A binder for this Fe-S oxidoreductase from Nitrosopumilaceae had to meet several kinds of chemistry at one site: a strand edge offering backbone hydrogen bonds, a patch of aromatic and aliphatic side chains, and aspartates, which are costly to bury without partners. Every structure and outcome here was computed rather than measured, with each mutation's effect deduced from the predicted interface.

Target sequence: MQENLNSSHWKGLCEKCDHKSCCNDYVTPFVTALEYEQLSKLSNKDFADPVLINGINGYALKKKKNSEECIFWDREKGCTVYEKRPFDCKVFPFDIYKIDGKYTWVVYSCNPESDWSWSEGLLQVLEKDAITMDLLEHIDAFSDLGRLESSDKSYDFVILREVILPK

Starting minibinder: MKLEITREDGIVTIRLTGDNSRVEVLIPENGDQPIITITGKENAQYEARRLFKEALRRLAEERQ

This is the structural model for those sequences.
């Protein structure tokens, strides 16, 4: 068990990341309806566009005008909503897909032999604190677009393990 | 991936179509909020996420 989940491996990761792709990329984090509601309490900006995924409501965060920067990014302060980041931002480069009918931790990596065993403590914290029913509903909506099977070798991610849901 | 952009009746439509999924962005020229819709079938999940990423990029360009 990794008891120091706020440990050095995760602290400052976002500050030291050369790419900051979740904040400075064309790809915008997906935001659940509950996460949108929580962000609305922190910001009066028009910060997101609605998205329907096979009939399930969600949101996509906007970029700043004429920029690849996330609307919540500040060049001096970093993410201005850091403590309330959407799940996608909180877990990157990890993600949850439904694979073989099971909620499954994955990590985006082109190297299928990469070793991510150091992350177990982080995943356990996320399982305790970050997985909500509205998140699972969104994962189910994406899964309804088509099943993923562990035998398919075409993915840009490495399968780690099944998600352990809180009681 | 097939991209179609049309401008009719005051709405810009950005449509990305893959083998098993589609992402469509409707952008009213009157300033109303865009509508983004993702649909798909059979093994579409990964493809749909890729189309979604491109659709958001194109939406951002259209707003510029």
């Amino acid at each position: 068990m990794q008891e120091n989940l706020n440990s050095s491996h995760w602290k400052g990761l976002c500050e030291k990341c050369d790419h900051k792709s979740c904040c400075n990329d064309y790809v915008t984090p997906f935001v659940t309806a509950l996460e949108y509601e929580q962000l609305s309490k922190l910001s009066n900006k028009d910060f997101a566009d609605p998205v329907l995924i096979n009939g399930i409501n969600g949101y996509a965060l906007k970029k700043k005008k004429n920029s690849e920067e996330c609307i919540f990014w500040d060049r001096e302060k970093g993410c201005t909503v850091y403590e309330k980041r959407p799940f996608d931002c909180k877990v990157f480069p990890f993600d949850i897909y439904k694979i073989d009918g099971k909620y499954t931790w994955v990590v985006y990596s082109c190297n299928p032999e990469s070793d991510w065993s150091w992350s177990e403590g982080l995943l356990q914290v996320l399982e305790k604190d970050a997985i909500t029913m509205d998140l699972l509903e969104h994962i189910d909506a994406f899964s309804d677009l088509g099943r993923l099977e562990s035998s398919d070798k075409s993915y840009d991610f490495v399968i780690l393990r099944e998600v352990i849901l809180p009681k | 991936m097939k991209l179609e952009i049309t401008r009719e009746d005051g709405i810009v439509t950005i449509r990305l179509t893959g083998d098993n999924s589609r992402v469509e962005v409707l952008i009213p020229e009157n300033g109303d909020q865009p509508i983004i819709t993702i649909t798909g079938k059979e093994n579409a999940q990964y493809e749909a996420r890729r189309l979604f990423k491109e659709a958001l990029r194109r939406l951002a360009e259209e707003r510029q």

The 64-residue binder paired its fourth strand with target residues Pro50 to Asn54 and laid its helix across the neighboring surface. Each step mutated the reference, meaning the best design so far.

## Step 1: Strand and helix

I35K, T39V, Y46R and R63Q were together predicted to weaken binding. Binder Ile35 and Thr39 had only grazed the target. On the helix, Tyr46 had hydrogen-bonded to target Asp156, and Arg63 had formed a salt bridge with target Asp49, making these the likelier losses. The variant could not be placed reliably, so its contacts were unknown.

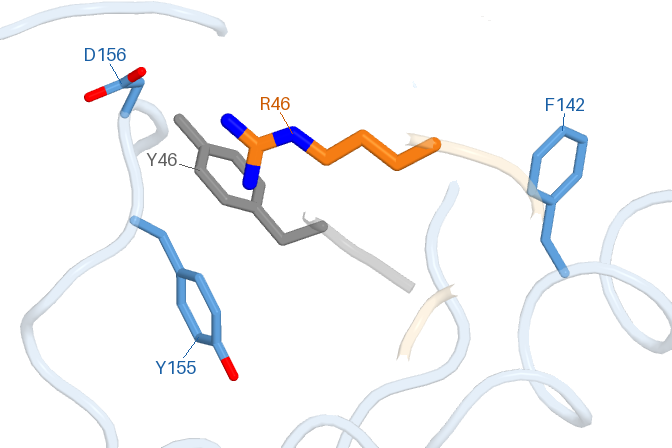
Y46R overlaid on the reference pose near target Phe142, Tyr155 and Asp156, with the old side chain gray, the new one orange and target residues blue. Dashes in these pictures mark polar contacts in a single prediction; a bond that most other predictions lack is treated as absent in the text.

## Step 2: Around the helix's first turn

Weaker binding was predicted for E42I, Q45K, Y46M and R57Y. Binder Gln45 had rested against target Tyr97, Phe142 and Leu148 and hydrogen-bonded to the Gly146 backbone. No dependable pose emerged, but lysine may have brought charge among nonpolar groups, while methionine lacked the hydroxyl of binder Tyr46.

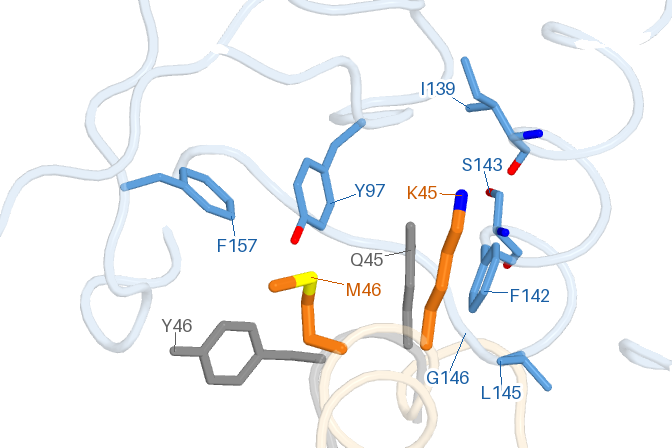
Q45K and Y46M overlaid on the reference pose near target Tyr97, Phe142 and Gly146.

## Step 3: Branched and aromatic side chains

The set G40T, E42F, R57V and R63W weakened predicted binding and left the pose uncertain. Binder Arg57 had leaned on target Tyr26, which a short valine might not reach. Tryptophan also could not replace the charge that binder Arg63 had offered target Asp49.

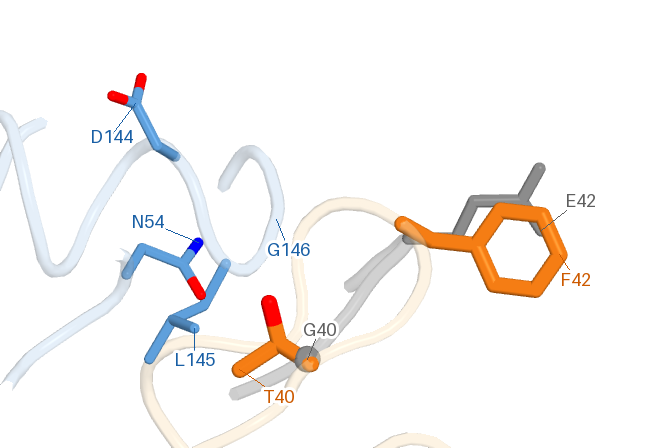
E42F and G40T overlaid on the reference pose near target Asn54, Leu145 and Gly146.

## Step 4: Both ends of the pairing strand

With Q33M, P34E, T39Q and E42L, binding was predicted to weaken. Binder Gln33 had hydrogen-bonded to the backbone of target Ala48, and binder Pro34 had touched target Asp49. Losing that bond and bringing two acids together were plausible costs, though no reliable pose confirmed them.

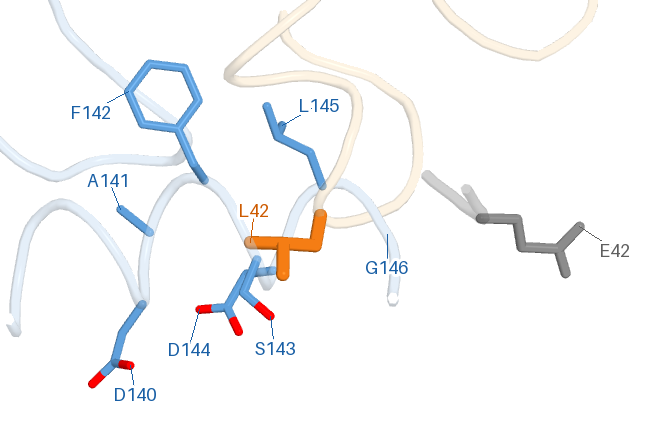
E42L overlaid on the reference pose beside target Asp140 through Gly146.

## Step 5: Both ends of the helix

Y46H with R63G was predicted to weaken binding, and the new contacts were unresolved. Histidine may have been too short to reach target Asp156 as tyrosine had. Glycine removed the side chain that paired with target Asp49, and it tends to loosen helices.

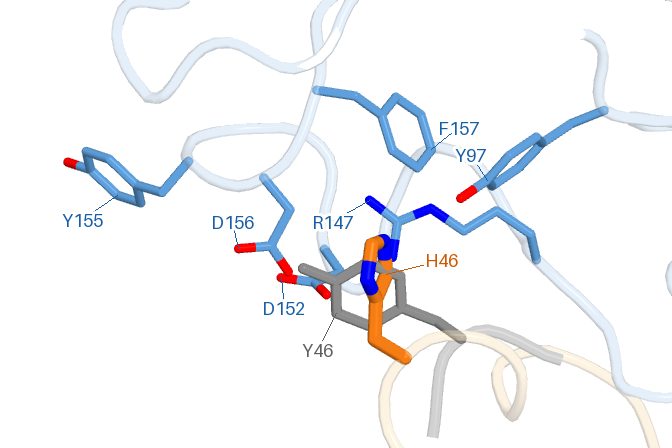
Y46H with target Tyr97, Tyr155, Asp156 and Phe157.

## Step 6: Helix leucines

Combining Q33M, L56N, R57L and L59R weakened binding in the prediction. Binder Leu56 had nestled against target Thr28 and Ala60, a contact that polar asparagine probably suited less well. With no settled pose, this could not be separated from the changes to binder Gln33 and Arg57.

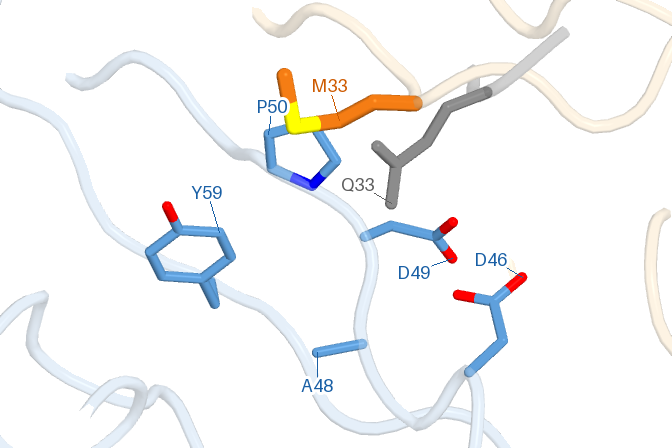
Q33M overlaid on the reference pose near target Ala48, Asp49 and Pro50.

## Step 7: Rings at mid-helix

F52W and K53F were predicted to weaken binding. Binder Phe52 had sat against target Phe30 and Val51, and binder Lys53 against target Val27. The bulkier pair may have crowded this surface, although its placement was uncertain.

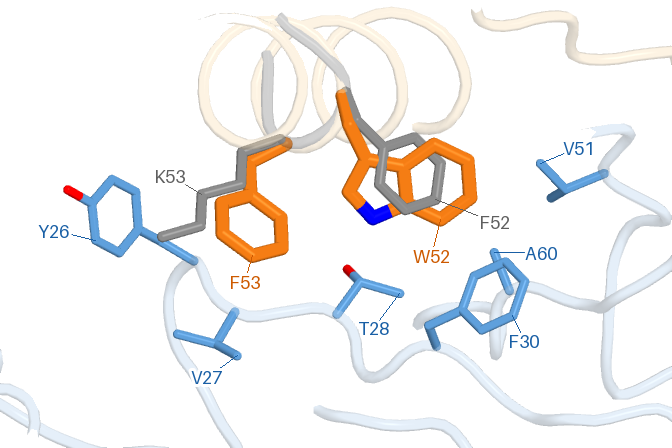
F52W and K53F with target Val27, Phe30 and Val51.

## Step 8: Nonpolar chains at mid-helix

For F52M and K53L, the prediction was weaker binding, with no trustworthy pose. Flexible methionine may have covered target Phe30 and Val51 less well than phenylalanine. Alternatively, losing binder Lys53 could have explained both this step and the previous one.

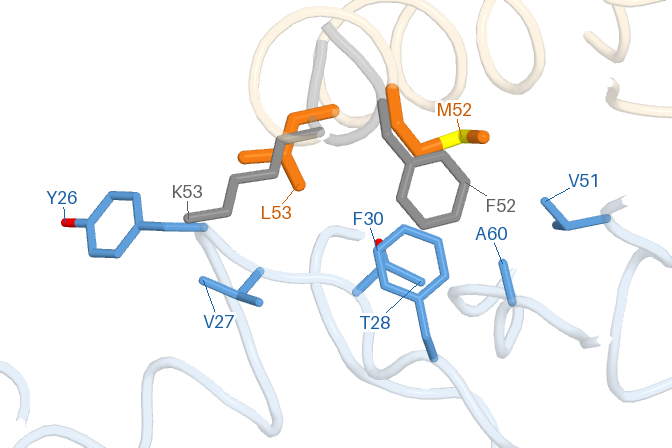
F52M and K53L with target Val27, Phe30 and Val51.

## Step 9: From strand into loop

G40L plus E42M weakened predicted binding. Binder Gly40 and Glu42 had merely brushed target Leu145 and nearby residues, and the variant had no clear pose, so the contacts explained little. Like threonine in step 3, leucine may have fitted poorly where glycine had been.

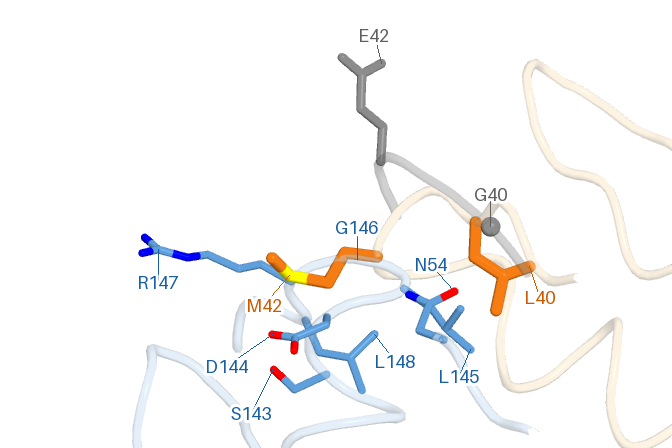
E42M and G40L overlaid on the reference pose near target Asn54, Leu145 and Gly146.

## Step 10: Basic residues

Binding was predicted to weaken with K41R, R49V, R50E and R63A. Binder Arg49, Arg50 and Arg63 had formed salt bridges with target Asp95, Asp156 and Asp49, respectively. The variant could not be positioned with confidence, but removing or reversing positive charges probably spoiled the match to this acidic surface.

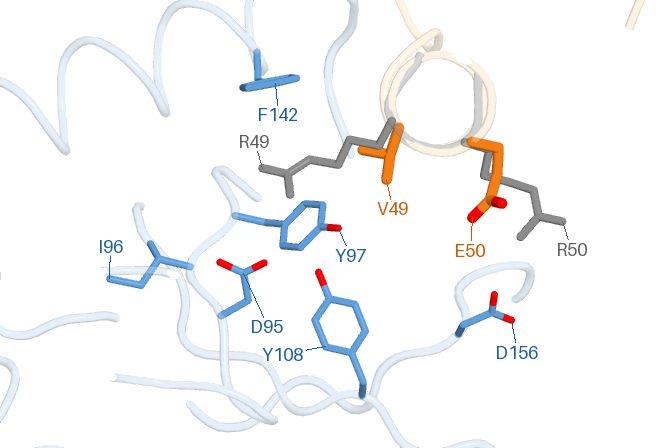
R49V and R50E overlaid on the reference pose near target Asp95, Tyr97 and Asp156.

## Step 11: Along the strand edge

Q33S and I36W were predicted to weaken binding. Binder Ile36 had made backbone hydrogen bonds with target Pro50 and Leu52 while touching Val51 between them. Branched isoleucine suits a strand, and tryptophan may have disturbed the pairing, though the new arrangement was undetermined.

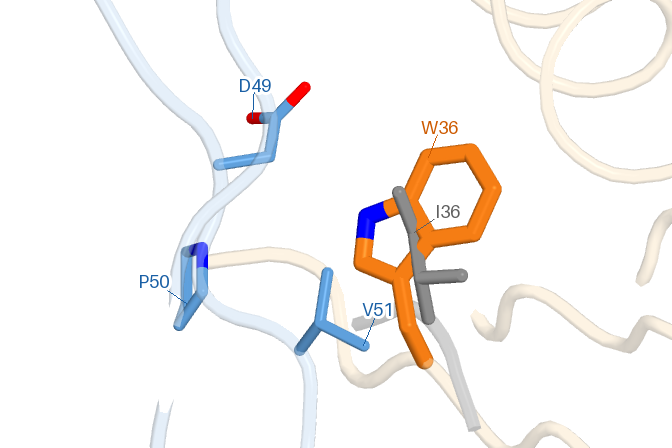
I36W with target Asp49, Pro50 and Val51.

## Step 12: The loop and the helix's far end

E42K, N43G, A60N and E61R were predicted to strengthen binding greatly, and this variant replaced the starting design as the reference. The binder loop had only skimmed the target. Now its Lys42 lay against target Ser143, and its Gly43 made backbone hydrogen bonds with target Phe142 and Asp144. Binder Asn60, unlike the earlier alanine, reached target Lys63 and hydrogen-bonded to the Ser67 backbone, while binder Arg61 found no steady partner.

Elsewhere, binder Ala48 met target Phe142, and binder Arg49 gained a salt bridge with target Asp88 but lost contact with Tyr97. The helix may have settled better at both ends, but no single mutation could be credited.

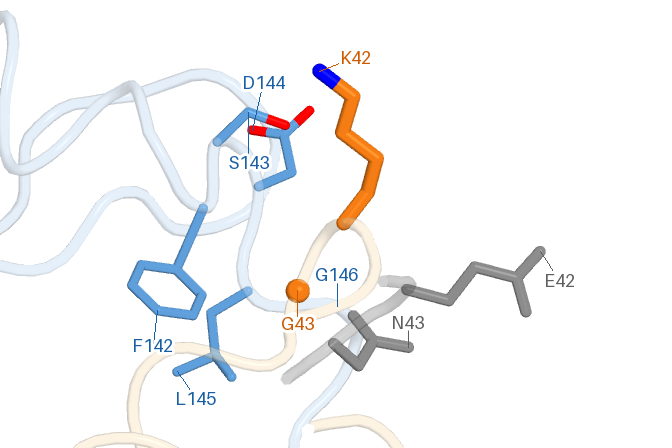
N43G and E42K near target Phe142, Ser143 and Asp144, with the old binder overlaid on the new pose.

## Step 13: Aliphatic residues on the helix

A44L with F52I was predicted to weaken binding sharply, and no reliable pose remained. Binder Ala44 had grazed target Phe142, while binder Phe52 had covered target Phe30, Val51 and Ala60. As in steps 7 and 8, the replacement may have failed to match phenylalanine's shape, though crowding by the new leucine was also possible.

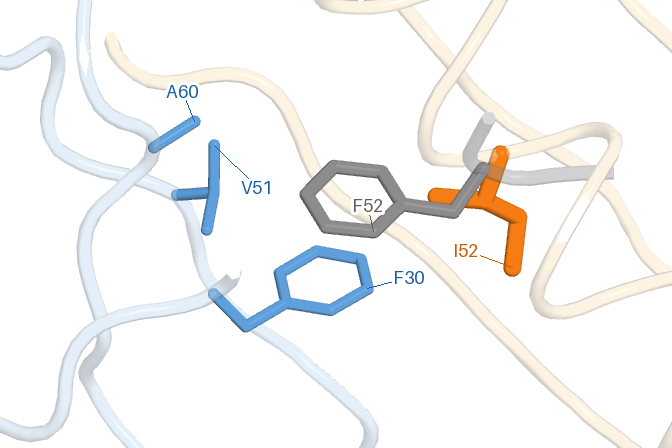
F52I with target Phe30, Val51 and Ala60.

## Step 14: Two strand positions

Stronger binding was predicted for L3V and P34A, which were carried into the reference. Binder position 3 had no steady target contact before or after. Binder Pro34 had touched target Asp49, whereas Ala34 formed backbone hydrogen bonds with target Pro50 and Leu52. Alanine has the amide hydrogen that proline lacks, which plausibly allowed this pairing, although L3V may have contributed.

The pose shifted, with binder Ile36 taking over from Ile38 in pairing with target Leu52. Binder Gln33 gained contacts with target Val51 and Leu52 and a hydrogen bond to target Asn57.

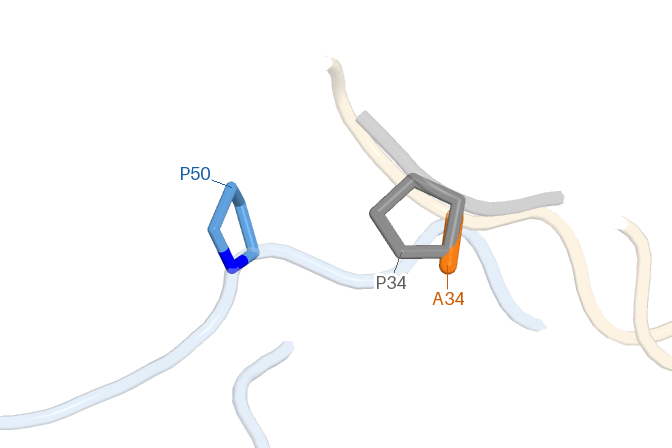
P34A beside target Pro50, with the old binder overlaid on the new pose.

## Step 15: Glycine and methionine

A34G and Y46M weakened predicted binding and shifted the pose. Binder Gly34 lost the strand pairing and only brushed target Pro50, perhaps because glycine was too flexible. Binder Tyr46 had lain among target Tyr97, Tyr108, Tyr155 and Phe157 and hydrogen-bonded to Asp156, whereas methionine touched only target Tyr97 and Asp152.

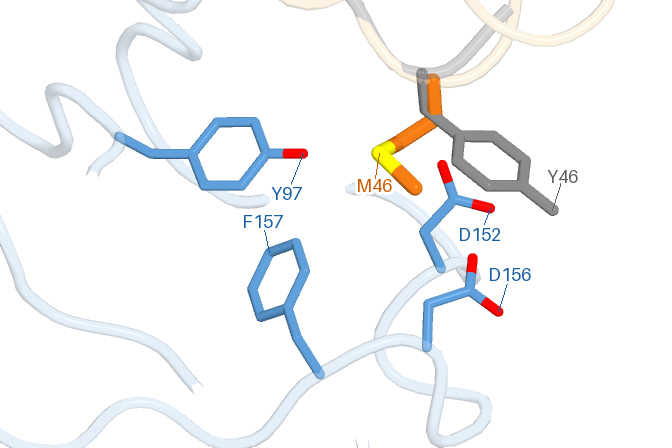
Y46M near target Tyr97, Asp152, Asp156 and Phe157, with the old binder overlaid on the new pose.

## Step 16: Two loop positions

Q33P and G43N left predicted binding about the same, so the reference was kept. Binder Pro33 still touched target Pro50 but lost glutamine's other contacts. Binder Gly43 by now only skimmed the target, as did its replacement. Neither original residue seemed essential in this pose, nor did the salt bridge from binder Arg49 to target Asp88, which also disappeared.

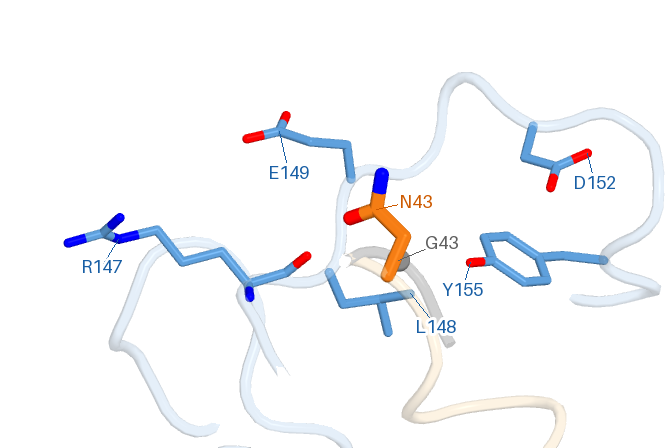
G43N with target Arg147, Leu148 and Glu149.

## Step 17: Lysine and arginine

A34K and K42R were predicted to weaken binding greatly. In a different pose, binder Lys34 formed a salt bridge with target Asp49 in place of alanine's backbone pairing, while binder position 42 remained peripheral. The new charge pair apparently did not make up for the lost hydrogen bonds.

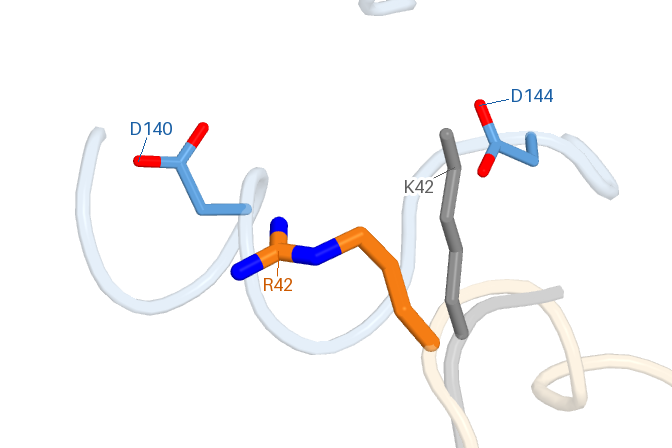
K42R near target Asp140 and Asp144, with the old binder overlaid on the new pose.

## What the target wanted

The best design came from step 14 and carried L3V, P34A, E42K, N43G, A60N and E61R. Its interface was modelled with confidence, and it was predicted to bind far more strongly than the start.

Final sequence: MKVEITREDGIVTIRLTGDNSRVEVLIPENGDQAIITITGKKGAQYEARRLFKEALRRLNRERQ

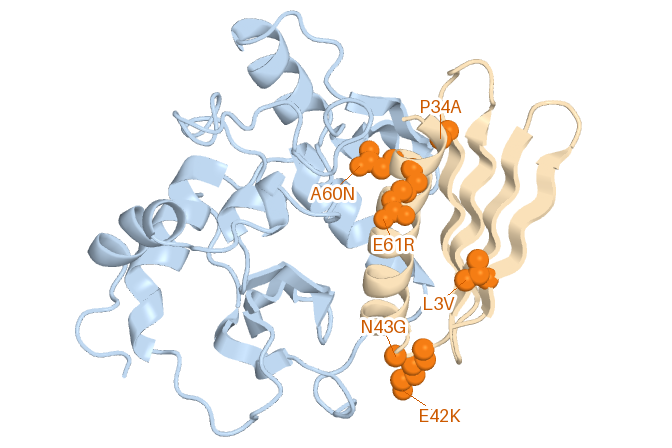
The final complex, with the target pale blue, the binder pale orange and side chains that differ from the start as orange spheres.

The predictions favored a binder strand able to pair with target Pro50, Leu52 and Asn54, with alanine at binder position 34 and isoleucines at 36 and 38. On the binder helix, they favored Gln45 against target Tyr97 and Phe142, Tyr46 offering a ring to the target's aromatic cluster and a hydrogen bond to Asp156, and Phe52 and Leu56 covering the surface around target Phe30.

Positive side chains suited the acids: binder Arg49 paired with target Asp88 and Asp95, Lys53 with target Asp88, Arg61 with target Glu68, and Arg63 with target Asp49. Binder Asn60 supplied hydrogen bonds to target Thr28 and Leu61.

The predictions disfavored variants that replaced binder Tyr46 or Phe52, removed the helix arginines, added bulk at 36 or 40, or put glycine or lysine at 34. Because mutations always came in groups, each of these preferences remained an inference.